# Swapping residues in a nanobody against PAX interacting protein 1

The target is PAX interacting protein 1: MSEPAPEVPEELFREVKYYAVGDIDPQVIQLLKAGKAKEVSYNALASHIISEDGDNPEVGEAREVFDLPVVKPSWVTLSVQCGTLLPLRDPSFVQAMSVV

The starting nanobody, numbered sequentially: QVQLVESGGGLVQPGGSLRLSCVASGFTLSDYPNDSMGWFRQAPGKEREGLSRISLSSSGKTSYSDSVKGRFTISRDNAKNTVYLQMNSLKPEDTAVYYCARKEINYDRGYARIYWGQGTQVTVSS

Here is the predicted structure of the unmutated complex.
Amino acid sequence: MSEPAPEVPEELFREVKYYAVGDIDPQVIQLLKAGKAKEVSYNALASHIISEDGDNPEVGEAREVFDLPVVKPSWVTLSVQCGTLLPLRDPSFVQAMSVV
Amino acid sequence: QVQLVESGGGLVQPGGSLRLSCVASGFTLSDYPNDSMGWFRQAPGKEREGLSRISLSSSGKTSYSDSVKGRFTISRDNAKNTVYLQMNSLKPEDTAVYYCARKEINYDRGYARIYWGQGTQVTVSS
């Protein structure tokens, strides 16, 4: 059964400009779009990087050169469940910085 | 309102230097230690690319894209509420509109924003 997510607050992700790294579950992308997020074409233009893999070189550049928050897909799903953007400090859904 | 105004662009020969300035108004750089300032550029027909960043924390940590590392230097002067980009060894490929930006991050509220300046044209031509 595929249903739109009417429980996604209409503009929950309005200020999110995301860049996805790697294979991200299409349902997560649907939630972002339902909350009015915008996809951007460069990691440096993003507000949030979405990645399962904190060790990907593209994530490393975003974090180290452009100081962008890198979140796991769970940040998106949990923010929807809570009805508000979750904090960017919790390692449960924010990727830890790679050792460099 | 947050405003960023770039200046210092112009026409320069290959190998030359320019110093860009970005004057901030509507906020004070030192009041936002979690934020950063950066320089971006956009050439005709291309997407905007990030060049450099400086932390507004006391550390003042800087970072550079590989395309400009070693040639460009970002700095800031809190007393003048200004960020600079010193550009040396300029090449025709550096021709672009250069934008100053502020990246605001609110870790507790989960959002990040970017505020753009108006841009200043840099043309490197022999």

All structures and outcomes here come from computed predictions of the interface, not from measurements.

## R53K and G110A

Q: Binder R53 salt-bridges target D67, and binder G110's backbone hydrogen-bonds to target H48. Is predicted binding worse after R53K and G110A?

A: Yes, far worse, so the starting sequence remains the working design. No reliable pose emerges to show which swap is responsible.

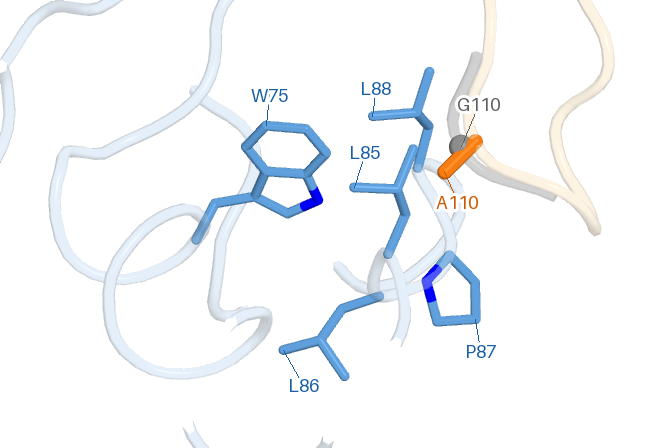
G110A near target W75 and L85–L88, with the old side chain gray, the new orange and target residues blue. Only one of the repeated predictions is pictured each time, with dashes for its possible hydrogen bonds; the discussion ignores those that don't recur across predictions.

## K103L and R109M

Q: Binder K103 rests against target L68, while binder R109 grazes target L85. Would K103L and R109M likely compromise the hold?

A: Unlikely; the predicted hold tightens, and both swaps are kept. The leucine meets target L45 and S47, and the methionine brushes target L85 and L86. The pose shifts, with binder R53 trading its salt bridge for hydrogen bonds to the target backbone at Y42 and A46. Uncharged side chains may better suit these leucine-rich surfaces.

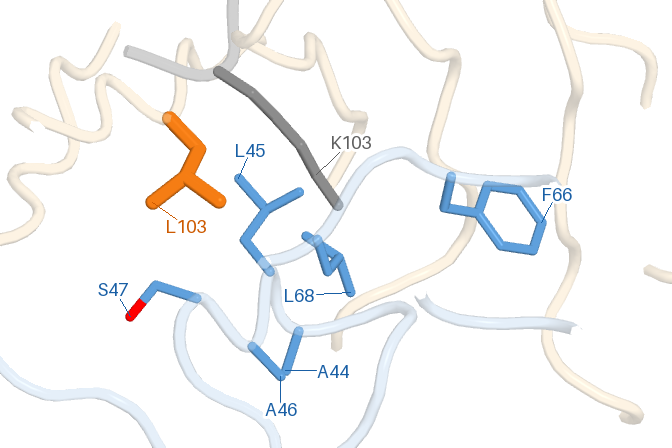
K103L beside target L45, S47 and L68.

## Y107F and I114L

Q: Binder Y107 lies against target P69, L88 and R89, and binder I114 against target K17 and L45. Should I prioritize Y107F with I114L?

A: Yes; predicted binding rises, and both enter the working design. Phenylalanine gives up a hydrogen bond to target D67's backbone, but both positions keep their packing. The contacts leave the gain unexplained.

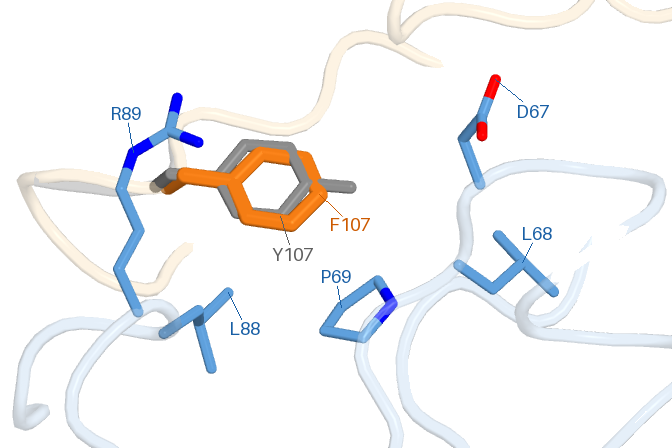
Y107F beside target D67, P69 and L88.

## A112H and L114I

Q: Binder A112 pairs backbone to backbone with target E15, and binder L114 touches target K17 and L45. Do A112H and L114I make a worse predicted binder?

A: Yes, much worse, with no dependable pose. Isoleucine has already fitted at 114, so histidine's bulk is the likelier cause.

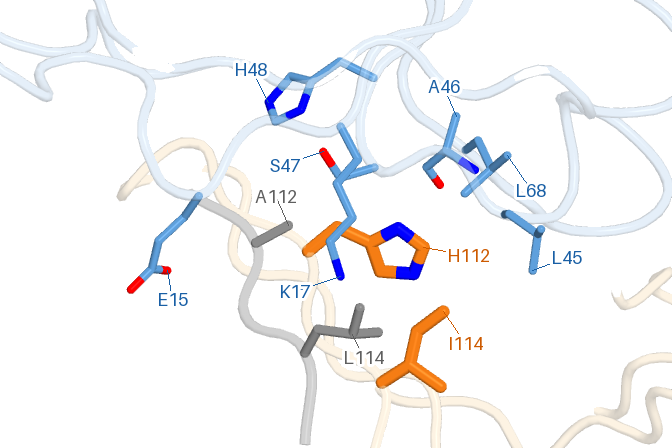
A112H and L114I near target E15, K17 and L45.

## N34W and M109V

Q: Binder N34 skims target D67 and R89, and binder M109 skims target L85 and L86. Would N34W and M109V likely loosen the hold?

A: Yes, the predicted loss is large. Tryptophan reaches target D67 and M97 and valine stays peripheral, but binder I105 leaves target S47. Accommodating the pair may disturb existing packing.

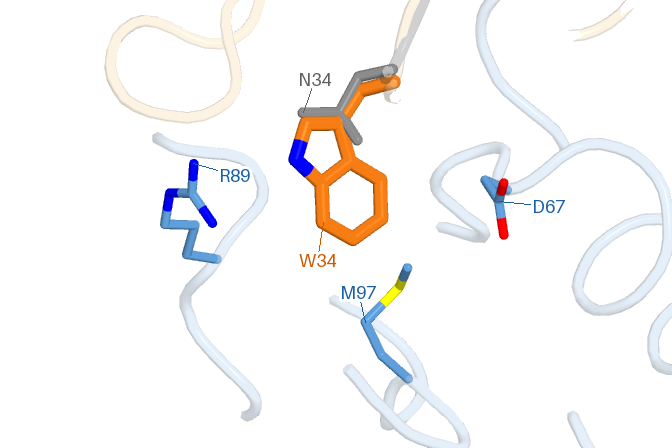
N34W beside target D67, R89 and M97.

## F107M and R113Y

Q: Binder F107 sits against target P69, L88 and R89, and binder R113 salt-bridges target E15. Do F107M and R113Y deserve priority?

A: No; computed binding falls sharply. Methionine preserves the ring's contacts, while tyrosine touches target E15 without a salt bridge. The missing positive charge is a plausible cause.

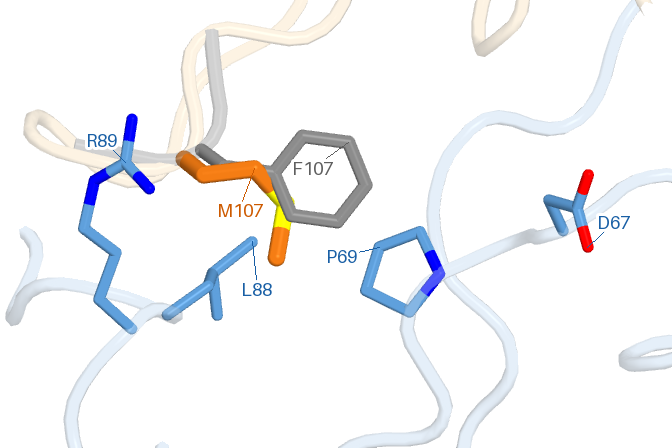
F107M beside target P69, L88 and R89.

## G38I and S55V

Q: Binder G38 just reaches target L45, and binder S55 leans on target F66. Is modelled binding worse with G38I and S55V?

A: Yes, far worse, and the nanobody's placement becomes uncertain. Either branched side chain might crowd a close approach to the target.

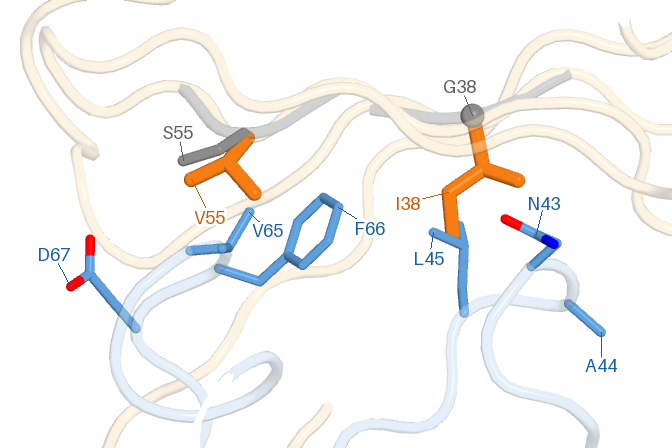
G38I and S55V overlaid on the earlier pose, near target L45 and F66.

## S55Y and G110M

Q: Binder S55 contacts target F66, and binder G110's backbone bonds to target H48. Would S55Y and G110M likely compromise the hold?

A: Yes, severely in the prediction, which yields no trustworthy pose. Both swaps add bulk where there may be little room.

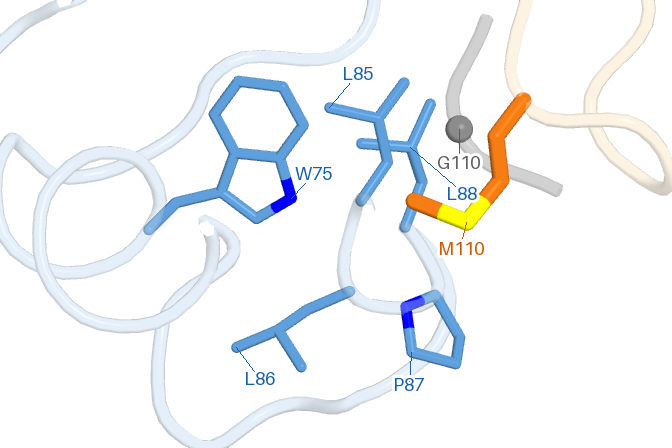
G110M near target W75 and L85–L88.

## R53Y and S57K

Q: Binder R53 bonds to the backbone of target Y42 and A46, while binder S57 grazes target D67. Should I prioritize R53Y with S57K?

A: No; expected binding drops steeply, and the pose is unresolved. Tyrosine probably cannot reproduce arginine's hydrogen bonds, though the lysine may also contribute.

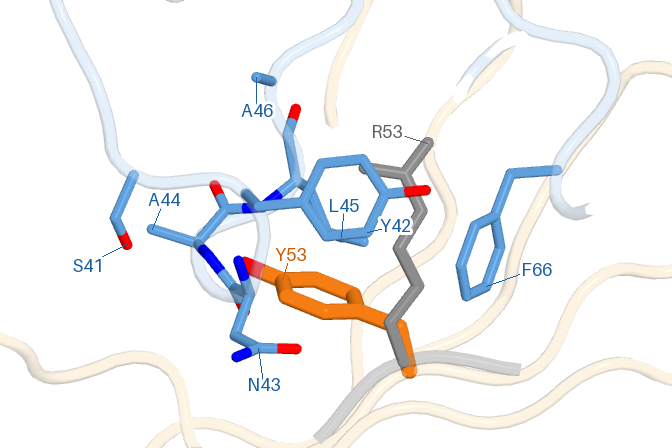
R53Y overlaid on the earlier pose, near target Y42, A46 and F66.

## K61G and L114I

Q: Binder K61 rests on target V65, and binder L114 on target K17 and L45. Is predicted binding worse after K61G and L114I?

A: No, it is better, and the working design takes both. Isoleucine keeps the same partners, and glycine only brushes target V65 and F66. Binder S57 and S59 gain hydrogen bonds to target D67 and the V65 backbone, respectively. Removing the lysine may let their loop settle closer.

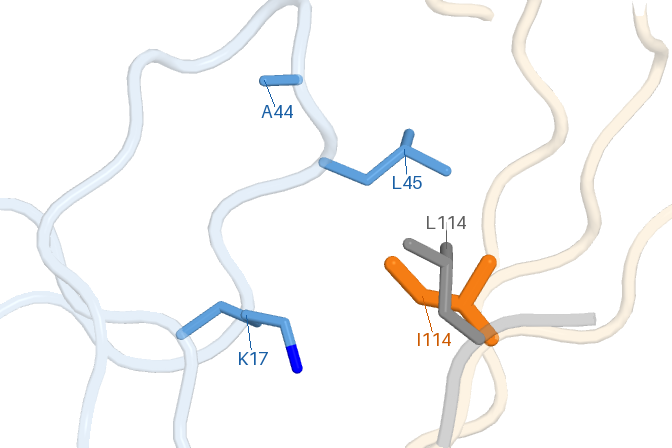
L114I beside target K17, A44 and L45.

## G61Y and R113N

Q: Binder G61 lightly touches target V65 and F66, and binder R113 pairs with target E15. Would G61Y and R113N likely weaken the hold?

A: Yes, the modelled hold weakens greatly, leaving no clear pose. Asparagine cannot form the salt bridge, and tyrosine may displace its own loop.

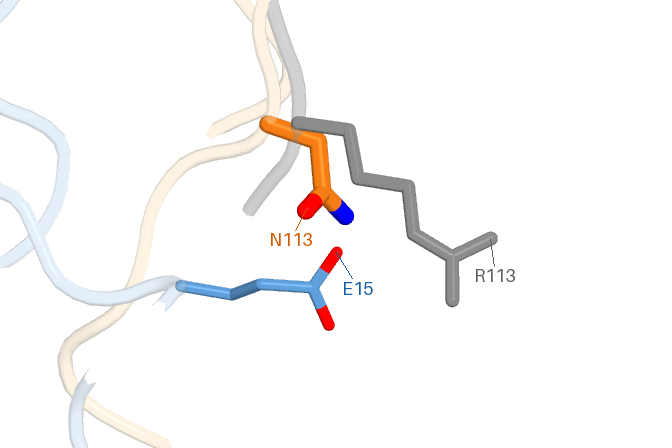
R113N overlaid on the earlier pose, near target E15.

## G110D and R113E

Q: Binder G110 bonds to target H48, and binder R113 to target E15. Should G110D with R113E be a priority?

A: No; predicted binding plunges, and this round gives no reliable pose. Glutamate could repel target E15, while aspartate would bring charge near a hydrophobic patch.

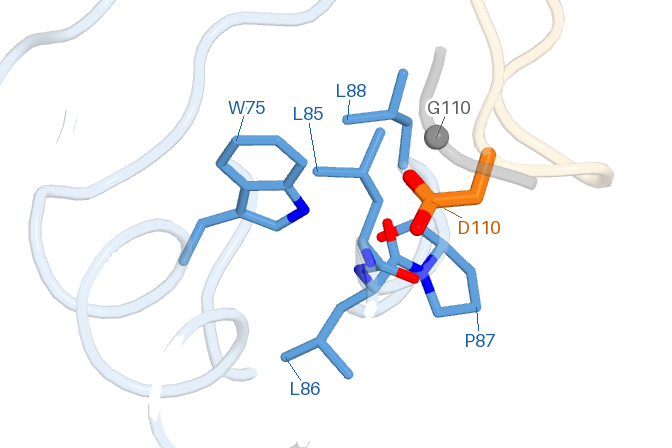
G110D overlaid on the earlier pose, near target W75 and L85–L88.

## S59G and I114Y

Q: Binder S59 hydrogen-bonds to target V65's backbone, and binder I114 contacts target K17 and L45. Is computed binding worse with S59G and I114Y?

A: Yes, it is worse. Tyrosine adds a bond to target L45's backbone, but glycine makes no lasting contact, and binder S57 loses its bond to target D67. The losses seem to outweigh the gains.

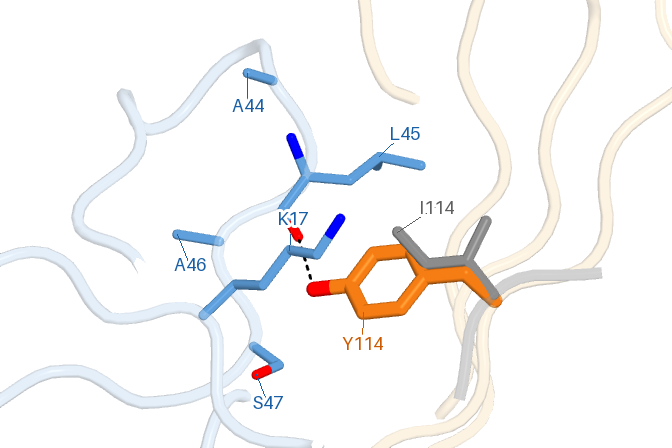
I114Y beside target K17 and L45.

## R53L and G110R

Q: Binder R53 lies against target L45, F66 and L68, and binder G110 bonds to target H48. Would R53L and G110R likely compromise the hold?

A: Yes, the predicted hold is far weaker. The nanobody docks differently, with leucine on target C82 and the new arginine salt-bridging target E15. The previous arrangement probably cannot accommodate this pair.

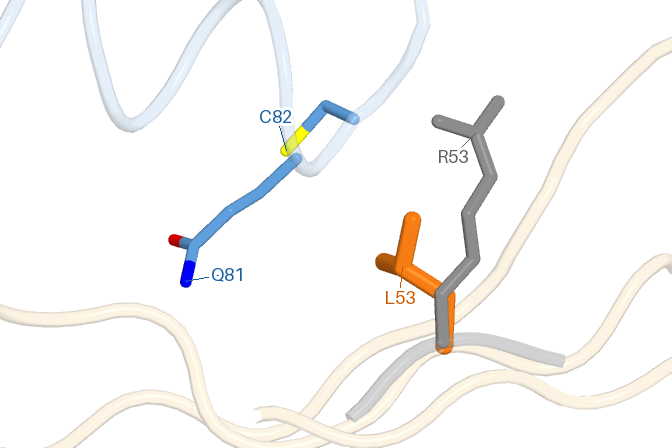
R53L near target Q81 and C82, with the old binder overlaid on the new pose.

## I105L and F107W

Q: Binder I105 touches target S47 and P69, and binder F107 touches target P69 and L88. Should I prioritize I105L with F107W?

A: No; expected binding falls. Tryptophan adds contacts with target L68 and R89, but leucine loses target S47. Shape may matter more here than extra contact.

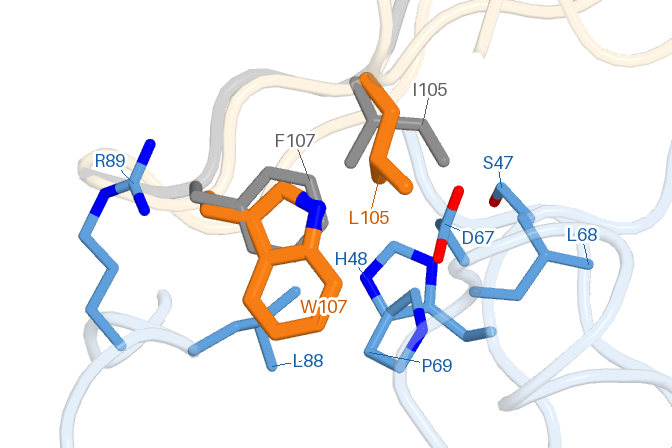
I105L and F107W near target S47, P69 and L88.

## G61R and M109L

Q: Binder G61 skims target V65 and F66, and binder M109 skims target L85 and L86. Do G61R and M109L make a worse predicted binder?

A: Yes, much worse. Leucine's contacts match methionine's, while arginine presses on target V65 and F66, and binder S57 and S59 lose their hydrogen bonds. Like the earlier lysine, it may prop the loop away.

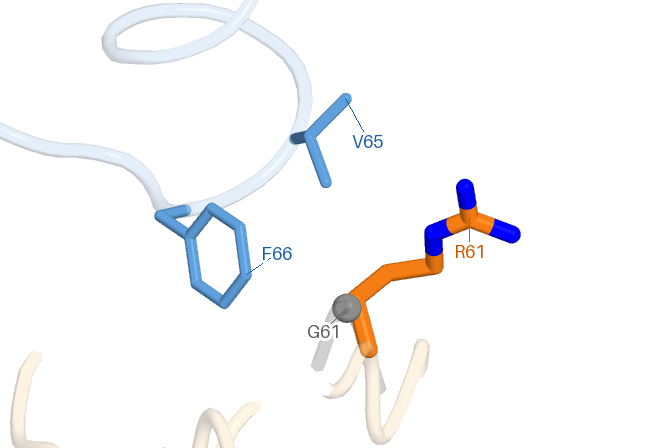
G61R beside target V65 and F66.

## R53S and G61I

Q: Binder R53 bonds to the backbone of target Y42 and A46, and binder G61 grazes target V65 and F66. Would R53S and G61I likely loosen the hold?

A: Yes, the computed loss is large, with no settled pose. Serine is probably too short to replace arginine, and isoleucine may crowd the loop.

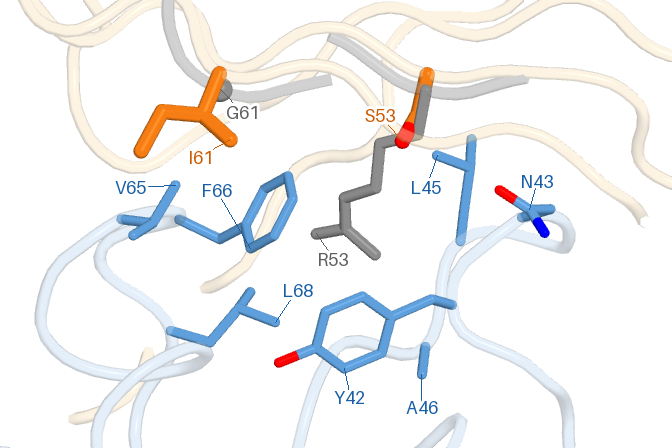
R53S and G61I overlaid on the earlier pose, near target Y42, A46 and V65.

## What the target wants from a binder

The best design carries K61G, K103L, Y107F and R109M, with position 114 back at isoleucine, and is predicted to bind far better than the start.

Its sequence: QVQLVESGGGLVQPGGSLRLSCVASGFTLSDYPNDSMGWFRQAPGKEREGLSRISLSSSGGTSYSDSVKGRFTISRDNAKNTVYLQMNSLKPEDTAVYYCARLEINFDMGYARIYWGQGTQVTVSS

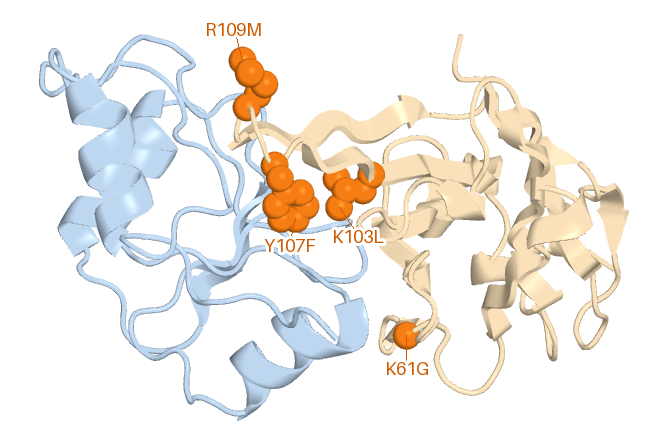
The final complex, with the target pale blue, the binder pale orange and side chains that differ from the start as orange spheres.

Every round pairs two swaps, so preferences at single positions are inferences. The predictions favor moderately sized hydrophobic side chains along the binder's CDR3 loop: L103 and I114 against target L45, I105 against target S47 and P69, and F107 against target P69 and L88.

They also favor arginine at binder 53, reaching the target backbone at Y42 and A46, and at binder 113, pairing with target E15. Small residues suit the close approaches: binder S55, S57, S59 and G61 beside target V65–D67, binder G110 at target H48, and binder A112 at target E15. The favored designs avoid enlarging these small residues, replacing either arginine, or adding a big aromatic ring at the expense of existing contacts.